Reading a nanobody interface on an alanine acetyltransferase

The surface this nanobody covers runs from a helical stretch of the target, across strands bearing acidic and hydrophobic side chains, to a tyrosine-rich loop. The target is alanine acetyltransferase from Gluconobacter wancherniae, possibly just one domain of it.

Target sequence: MTLHDIRVSRLGSGCEALLAAMHAEAFEAGEVWDEASFGSLLSIRGTEAIVAMVEGQPAGFLLLRTIADESEILTLAVRPNVRRLGIGACLVRESMKDYSVFLEVSVLNKGALRLYKRCGFSEVGCRSSYYADGSDALVLLFKP

Starting nanobody: EVQLVESGGGLVQAGGSLRLSCVASGITLSVLGNAWYRQPPGNERDWVATIRGRSTSYADSVKGRFTVSRDNAKNTLYLQMNSLEPEDTATYYCWDRLYKIWGQGTLVTVSS

Backbone model:
Amino acid sequence: MTLHDIRVSRLGSGCEALLAAMHAEAFEAGEVWDEASFGSLLSIRGTEAIVAMVEGQPAGFLLLRTIADESEILTLAVRPNVRRLGIGACLVRESMKDYSVFLEVSVLNKGALRLYKRCGFSEVGCRSSYYADGSDALVLLFKP
Amino acid sequence: EVQLVESGGGLVQAGGSLRLSCVASGITLSVLGNAWYRQPPGNERDWVATIRGRSTSYADSVKGRFTVSRDNAKNTLYLQMNSLEPEDTATYYCWDRLYKIWGQGTLVTVSS
């Protein structure tokens, strides 16, 4: 895997169509969020998108909400055709620069779990039957 | 102020139906996830149903009988409860993942 020319930007309102398009590529239909949903989320205080670009093309994003000294990763999407280029790790590490970071992820999502653990997250809790497939959500935390 | 307010509870005979509502104010319900929980008299609060995006999941004890939904225009979460049984007697609470807040609850009593 090669990390090459990944550029990240923090964006607010105005990128909803882009986020919805990337989310639709990365998630199954029942879990896809539409443009209006991203509009609602980005209008909430403290919410921003971290967008990764590779060779001028959008490659993925991370939606982050920060209140006071604590951030939460709300979703992470990497376009399927550019996975394994370190884009996920780049986005996650960008979110970890300032504050403690929380997230929730399915116990069945082994790839995401491995990614977050490599970035320094630890398991601190669990939420029963949170996802549509019946799987539990693990609560992960990074403290800087 | 931010709050969730449940309504629609009451007394119903076994086999009956009720529709619970949870109206959010001060926040906007989002695709991140909302859930219904219930607390039977003298017991702990149990998970009932979750909606995240358009995906839904249910506890085994209510699957096929209960349906969770969200109306974004009304900023309201619903729980449709059919084929009610006395074991469904509980105070029902809604929960919002983003703000991590609970409603005050609405009592459902199912008589035989």

All structures and binding effects here are computed estimates that only experiments could confirm. Residues are numbered sequentially along each chain, not by an antibody scheme. Each step makes one or more swaps in the incumbent, the best binder so far, and is compared with it.

Step 1. Binder Ser30, in CDR1, only grazes target Leu41. Should p.Ser30Gly be considered a gain-of-binding variant? Prediction: No, it loses binding. The variant cannot be placed reliably on the target. So faint a contact hardly explains this, but glycine may loosen the loop.

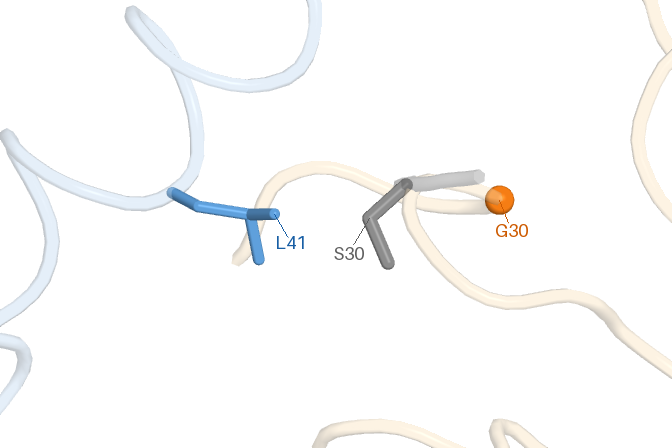
The p.Ser30Gly swap beside target Leu41, with the old side chain gray, the new one orange and target residues blue. Throughout, dashed lines are the polar contacts of just the one model drawn; a bond that most other predictions lack is treated as absent in the text.

Step 2. In CDR2, binder Ser55 hydrogen-bonds to the backbone of target Gly30 through both its own backbone and its hydroxyl. Is binding lower or higher after p.Ser55Ala? Prediction: Neither; essentially the same. The backbone bond survives, although binder Arg97 stops packing against target Glu104. The hydroxyl seems dispensable.

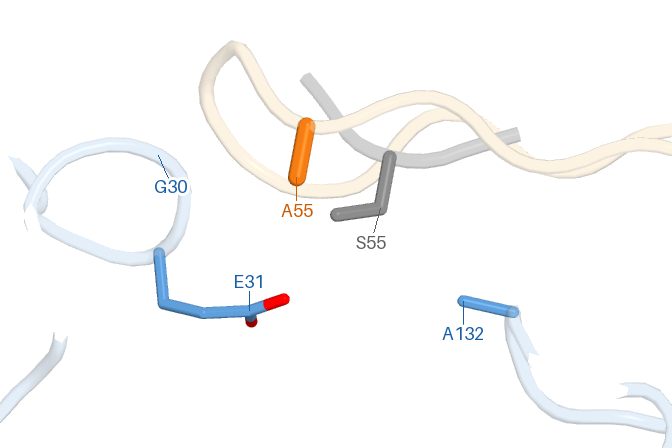
The p.Ser55Ala swap with target Gly30, Glu31 and Ala132.

Step 3. Binder Ser30 still sits at the fringe of target Leu41. Is p.Ser30Arg the better binder? Prediction: No, far worse. No dependable binding geometry emerges. With glycine also losing, this position may prefer a small side chain to either a long charged one or none.

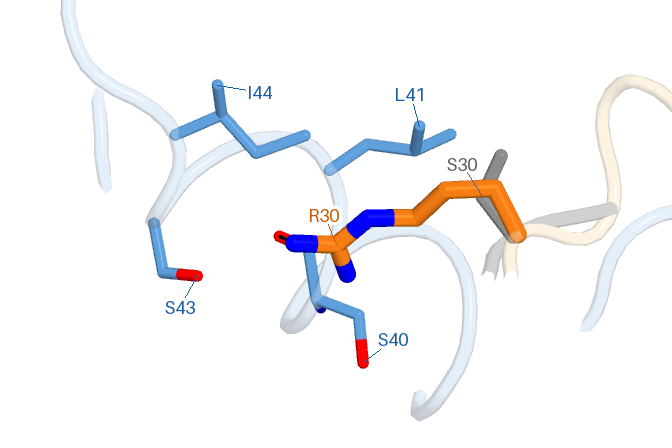
The p.Ser30Arg swap near target Ser40, Leu41 and Ile44.

Step 4. In CDR3, binder Leu98 rests on target Ile44, and binder Lys100 forms a salt bridge with target Glu72. What's the verdict on p.Leu98Ile with p.Lys100Leu? Prediction: Unfavourable, with much weaker binding. The arrangement of the complex becomes uncertain. Leucine cannot pair with an acid, a plausible cost, though the reshaped residue 98 may also contribute.

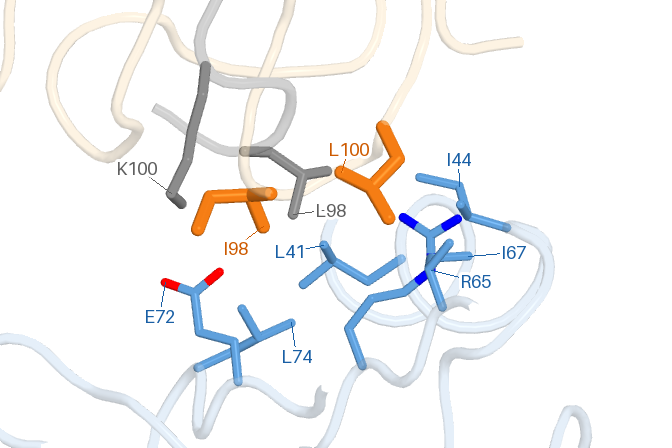
The p.Leu98Ile and p.Lys100Leu swaps near target Ile44, Glu72 and Leu74.

Step 5. In CDR2, binder Gly53 brushes target Trp33, while binder Arg54 makes a backbone hydrogen bond with target Gly30. In which direction does p.Gly53Phe with p.Arg54Ile push binding? Prediction: Sharply downward. The variant finds no convincing fit. An aromatic ring could crowd the turn, or branched isoleucine could strain it.

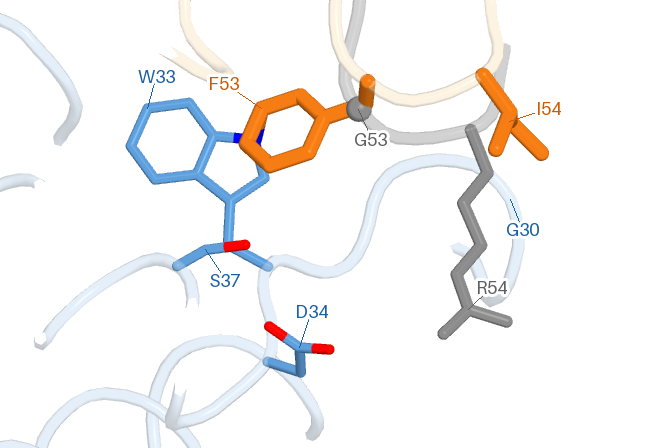
The p.Gly53Phe and p.Arg54Ile swaps near target Gly30, Trp33 and Ser37.

Step 6. Binder Leu32, in CDR1, nestles against target Trp33, Leu41 and Leu74. Should p.Leu32Ser be considered a gain-of-binding variant? Prediction: No, it loses a great deal of binding. Its placement is unresolved. Small, polar serine probably leaves this hydrophobic patch unfilled.

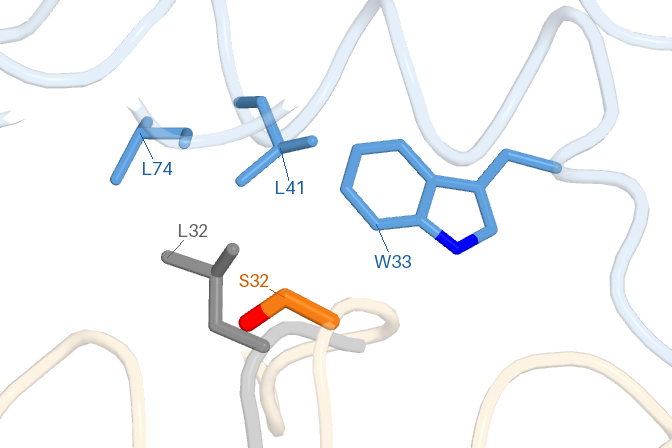
The p.Leu32Ser swap facing target Trp33, Leu41 and Leu74.

Step 7. Binder Arg52 (CDR2) lies against target Tyr131, and binder Trp95 (CDR3) against target Arg127 and Tyr130. Is binding lower or higher after p.Arg52His with p.Trp95His? Prediction: Much lower. No trustworthy complex results. Histidine has neither arginine's reach nor tryptophan's broad face, so either swap could weaken the hold on the tyrosine loop.

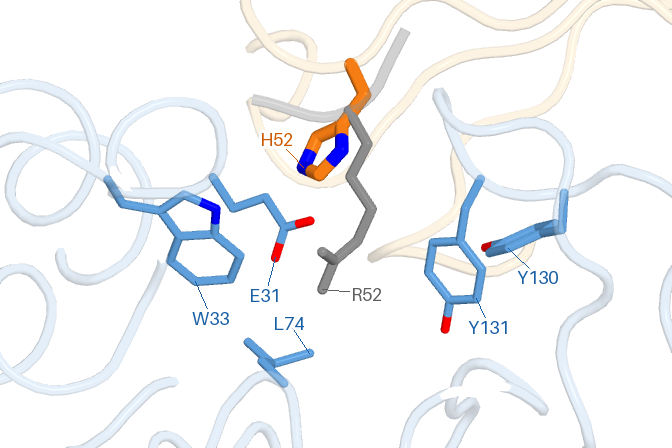
The p.Arg52His swap with target Glu31, Tyr130 and Tyr131.

Step 8. Binder Arg52 touches target Tyr131. In CDR3, binder Arg97 forms salt bridges with target Glu72 and Glu104, and both packs against and hydrogen-bonds to target Tyr130. Is p.Arg52Phe with p.Arg97Tyr the better binder? Prediction: No, far worse. Where it would sit is unclear. Losing the charge that faces the glutamates is a likely cause, but the swaps cannot be judged separately.

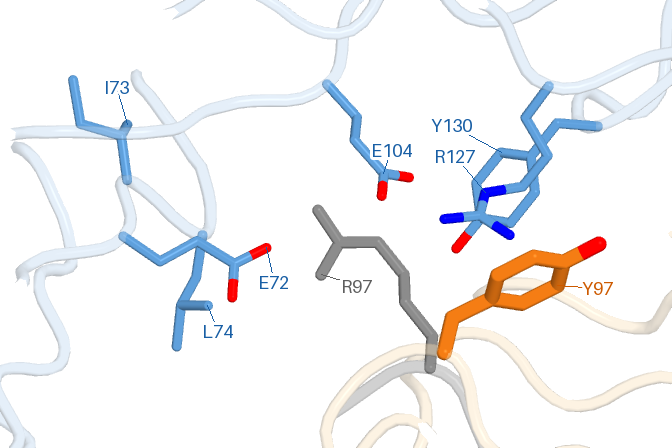
The p.Arg97Tyr swap, laid onto the earlier design's pose, near target Glu72, Glu104 and Tyr130.

Step 9. In CDR2, binder Thr50 skims target Ser129 and Tyr130, and binder Gly53 skims target Trp33. What's the verdict on p.Thr50Asp with p.Gly53Arg? Prediction: Strongly unfavourable for binding. The nanobody has no well-defined position. Either new charge may be costly to bury, and arginine may be too bulky.

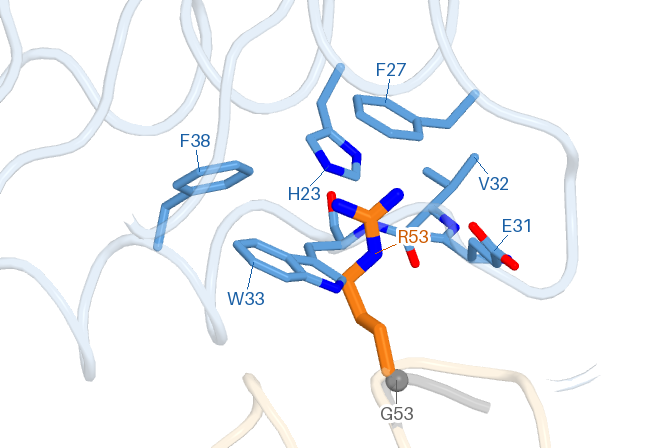
The p.Gly53Arg swap, laid onto the earlier design's pose, near target Phe27, Glu31 and Trp33.

Step 10. Binder Ser55 hydrogen-bonds to target Gly30, and its CDR2 neighbour Ser57 touches target Ala132. In which direction does p.Ser55Arg with p.Ser57Asn push binding? Prediction: Nowhere; it stays about level. Arg55 trades the Gly30 bonds for a salt bridge with target Glu31, and Asn57 keeps the Ala132 contact. Binder Trp95 slips off target Arg127, so gains and losses may cancel.

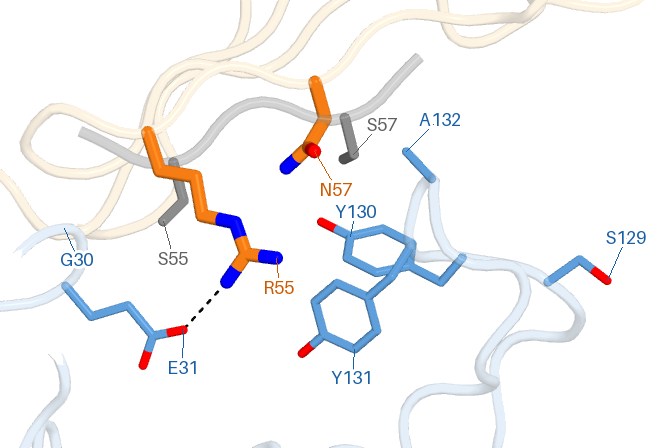
The p.Ser55Arg and p.Ser57Asn swaps with target Gly30, Glu31 and Ala132.

Step 11. Binder Val31 packs against target Trp33 and Ser37, beside binder Leu32 on target Trp33, Leu41 and Leu74. Should p.Val31Ala with p.Leu32Ile be considered a gain-of-binding variant? Prediction: No, binding is neutral. Both new residues touch Trp33, Ala31 adds a backbone hydrogen bond to it, and Ile32 retains Leu74. The Ser37 and Leu41 contacts go, as does binder Arg97's hydrogen bond to target Tyr130. Keeping the patch covered with nonpolar groups apparently suffices.

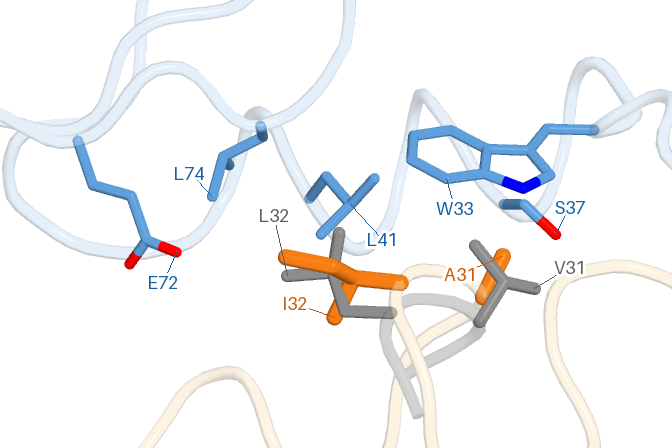
The p.Val31Ala and p.Leu32Ile swaps with target Trp33, Ser37, Leu41 and Leu74.

Step 12. Binder Ser57 leans on target Ala132. Is binding lower or higher after p.Ser57Glu? Prediction: Lower. The variant's position is in doubt. Since neutral asparagine is tolerated in step 10, the trouble may be glutamate's length, or its charge near target Asp133.

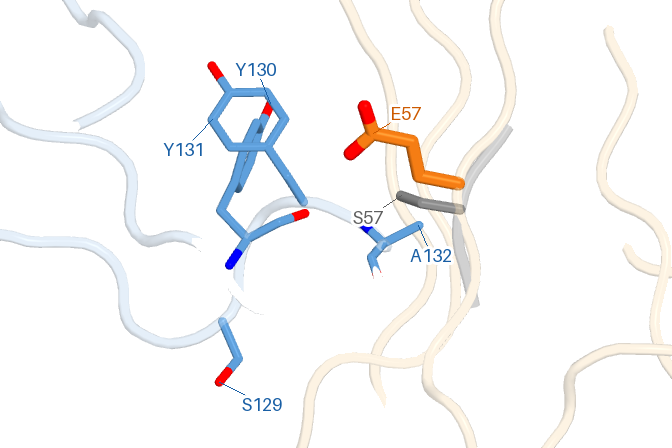
The p.Ser57Glu swap beside target Ser129, Tyr130, Tyr131 and Ala132.

Step 13. Binder Gly53 makes only glancing contact with target Trp33. Is p.Gly53Ala the better binder? Prediction: Yes, better, and it becomes the incumbent. Ala53 packs against target Glu31, which also gains a salt bridge from binder Arg52 and a hydrogen bond from binder Ser55. A methyl group may fill a small gap and steady the turn, whereas phenylalanine and arginine, each tried with another swap, may be too large.

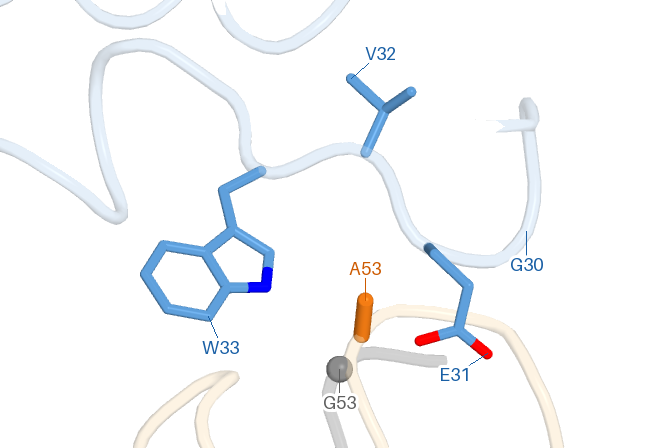
The p.Gly53Ala swap with target Gly30, Glu31 and Trp33.

Step 14. Binder Ser55 now hydrogen-bonds to target Glu31, besides touching target Gly30 and bonding with it backbone to backbone. What's the verdict on p.Ser55Arg? Prediction: Neutral, with binding essentially unchanged. Arg55 forms salt bridges with target Glu28 and Glu31 and packs on Gly30, Glu31 and Ala132. However, the hydrogen bonds go and binder Arg52 loses its bridge to Glu31, so the arginines may simply compete.

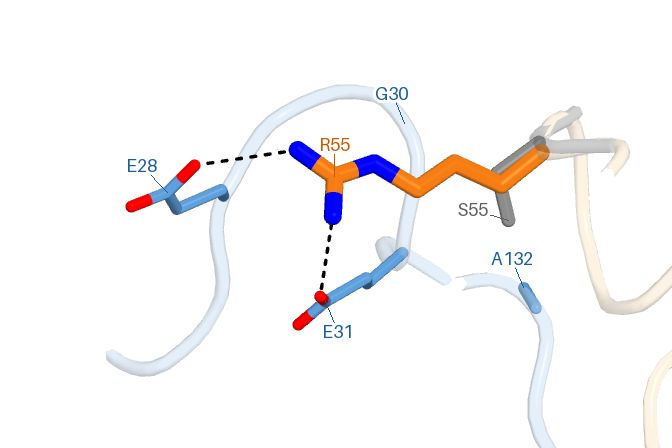
The p.Ser55Arg swap with target Glu28, Gly30, Glu31 and Ala132.

Step 15. In the incumbent, binder Ser57 touches target Ala132 and hydrogen-bonds to the backbone of target Tyr131. In which direction does p.Ser57Asn push binding? Prediction: Nowhere; it stays put. Asn57 keeps these contacts, packs against Tyr131 and adds a bond to the backbone of target Ser129. The extra bond may merely replace one with water.

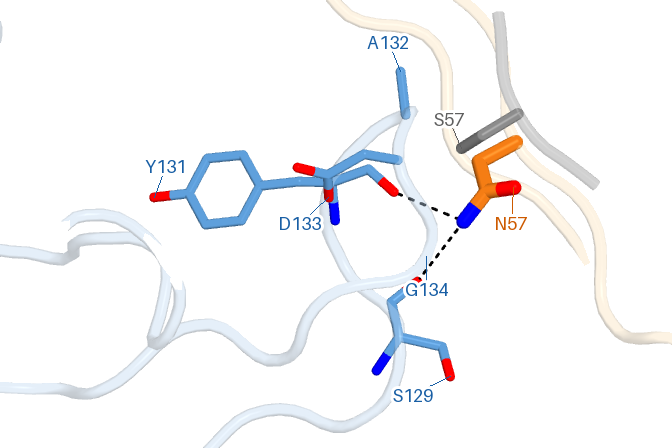
The p.Ser57Asn swap with target Ser129, Tyr131 and Ala132.

Step 16. Binder Ser55 retains its hydrogen bonds to target Gly30 and Glu31. Should p.Ser55Val be considered a gain-of-binding variant? Prediction: Yes, it gains binding and takes over as incumbent. Val55 gives up those bonds and packs against target Gly30, Glu31 and Ala132. It plausibly fills more space than alanine, without the flexibility and charge of arginine, which reaches the same residues for no gain.

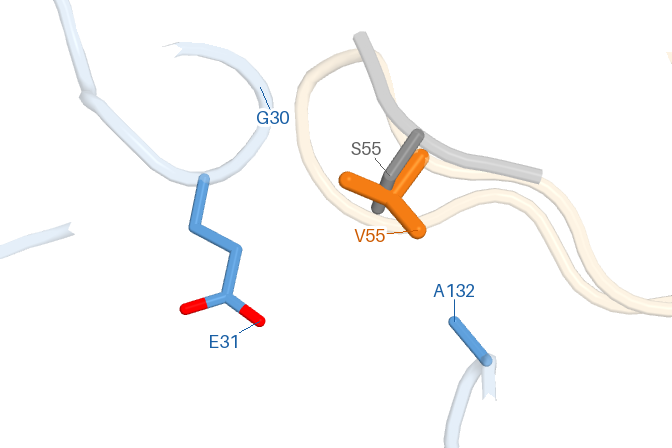
The p.Ser55Val swap with target Gly30, Glu31 and Ala132.

Step 17. In CDR1, binder Thr28 has no lasting target contact, and binder Leu32 currently touches target Trp33 and Leu74. Is binding lower or higher after p.Thr28Glu with p.Leu32Ile? Prediction: Higher, so both swaps are kept. Ile32 adds target Leu41 to those contacts, Glu28 makes no steady contact, and binder Arg97 loses its salt bridge with target Glu72. Fuller hydrophobic packing may help, but neither swap is tested alone, and isoleucine brings no gain in the pairing of step 11.

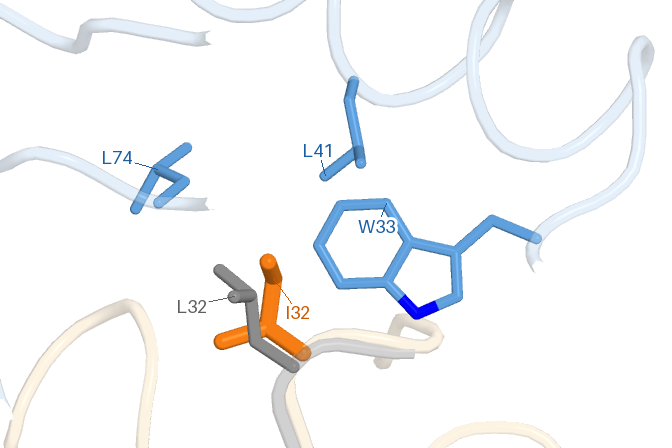
The p.Leu32Ile swap with target Trp33, Leu41 and Leu74.

The best design overall carries p.Thr28Glu, p.Leu32Ile, p.Gly53Ala and p.Ser55Val. It is predicted to bind far better than the starting nanobody, with moderate confidence in the modelled interface.

Final nanobody: EVQLVESGGGLVQAGGSLRLSCVASGIELSVIGNAWYRQPPGNERDWVATIRARVTSYADSVKGRFTVSRDNAKNTLYLQMNSLEPEDTATYYCWDRLYKIWGQGTLVTVSS

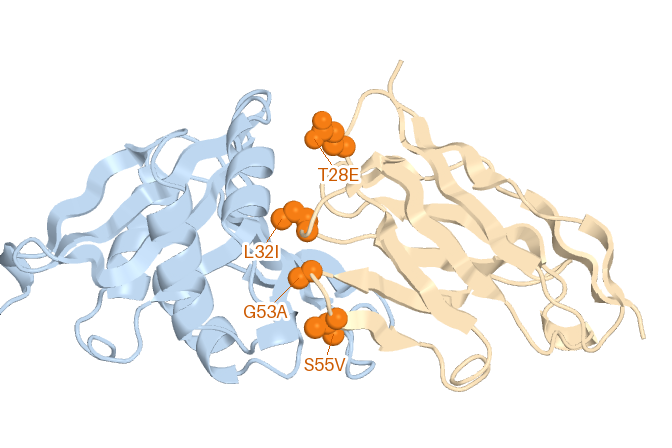
The final complex, with the target pale blue, the binder pale orange and side chains that differ from the start as orange spheres.

What does this target want from a binder? The predictions favour nonpolar side chains at binder positions 31 and 32, particularly leucine or isoleucine at 32, over target Trp33, Leu41 and Leu74. Around target Gly30 and Glu31 they favour compact packing from binder Ala53 and Val55, with the backbone of Arg54 bonded to Gly30. Serine or asparagine suits binder position 57, beside target Ala132.

They also support keeping binder Arg97 and Lys100 opposite target Glu104 and Glu72, and binder Arg52 and Trp95 against target Tyr131 and Tyr130, although this evidence comes from paired swaps. Binder Trp47, Leu98 and Tyr99 complete the modelled interface on target Ser129, Leu74 and Ile44, respectively.

The predictions disfavour glycine or arginine at binder position 30, serine at 32, glutamate at 57 and, less certainly, bulk at 53. Extra salt bridges or hydrogen bonds at 55 and 57 bring no predicted gain.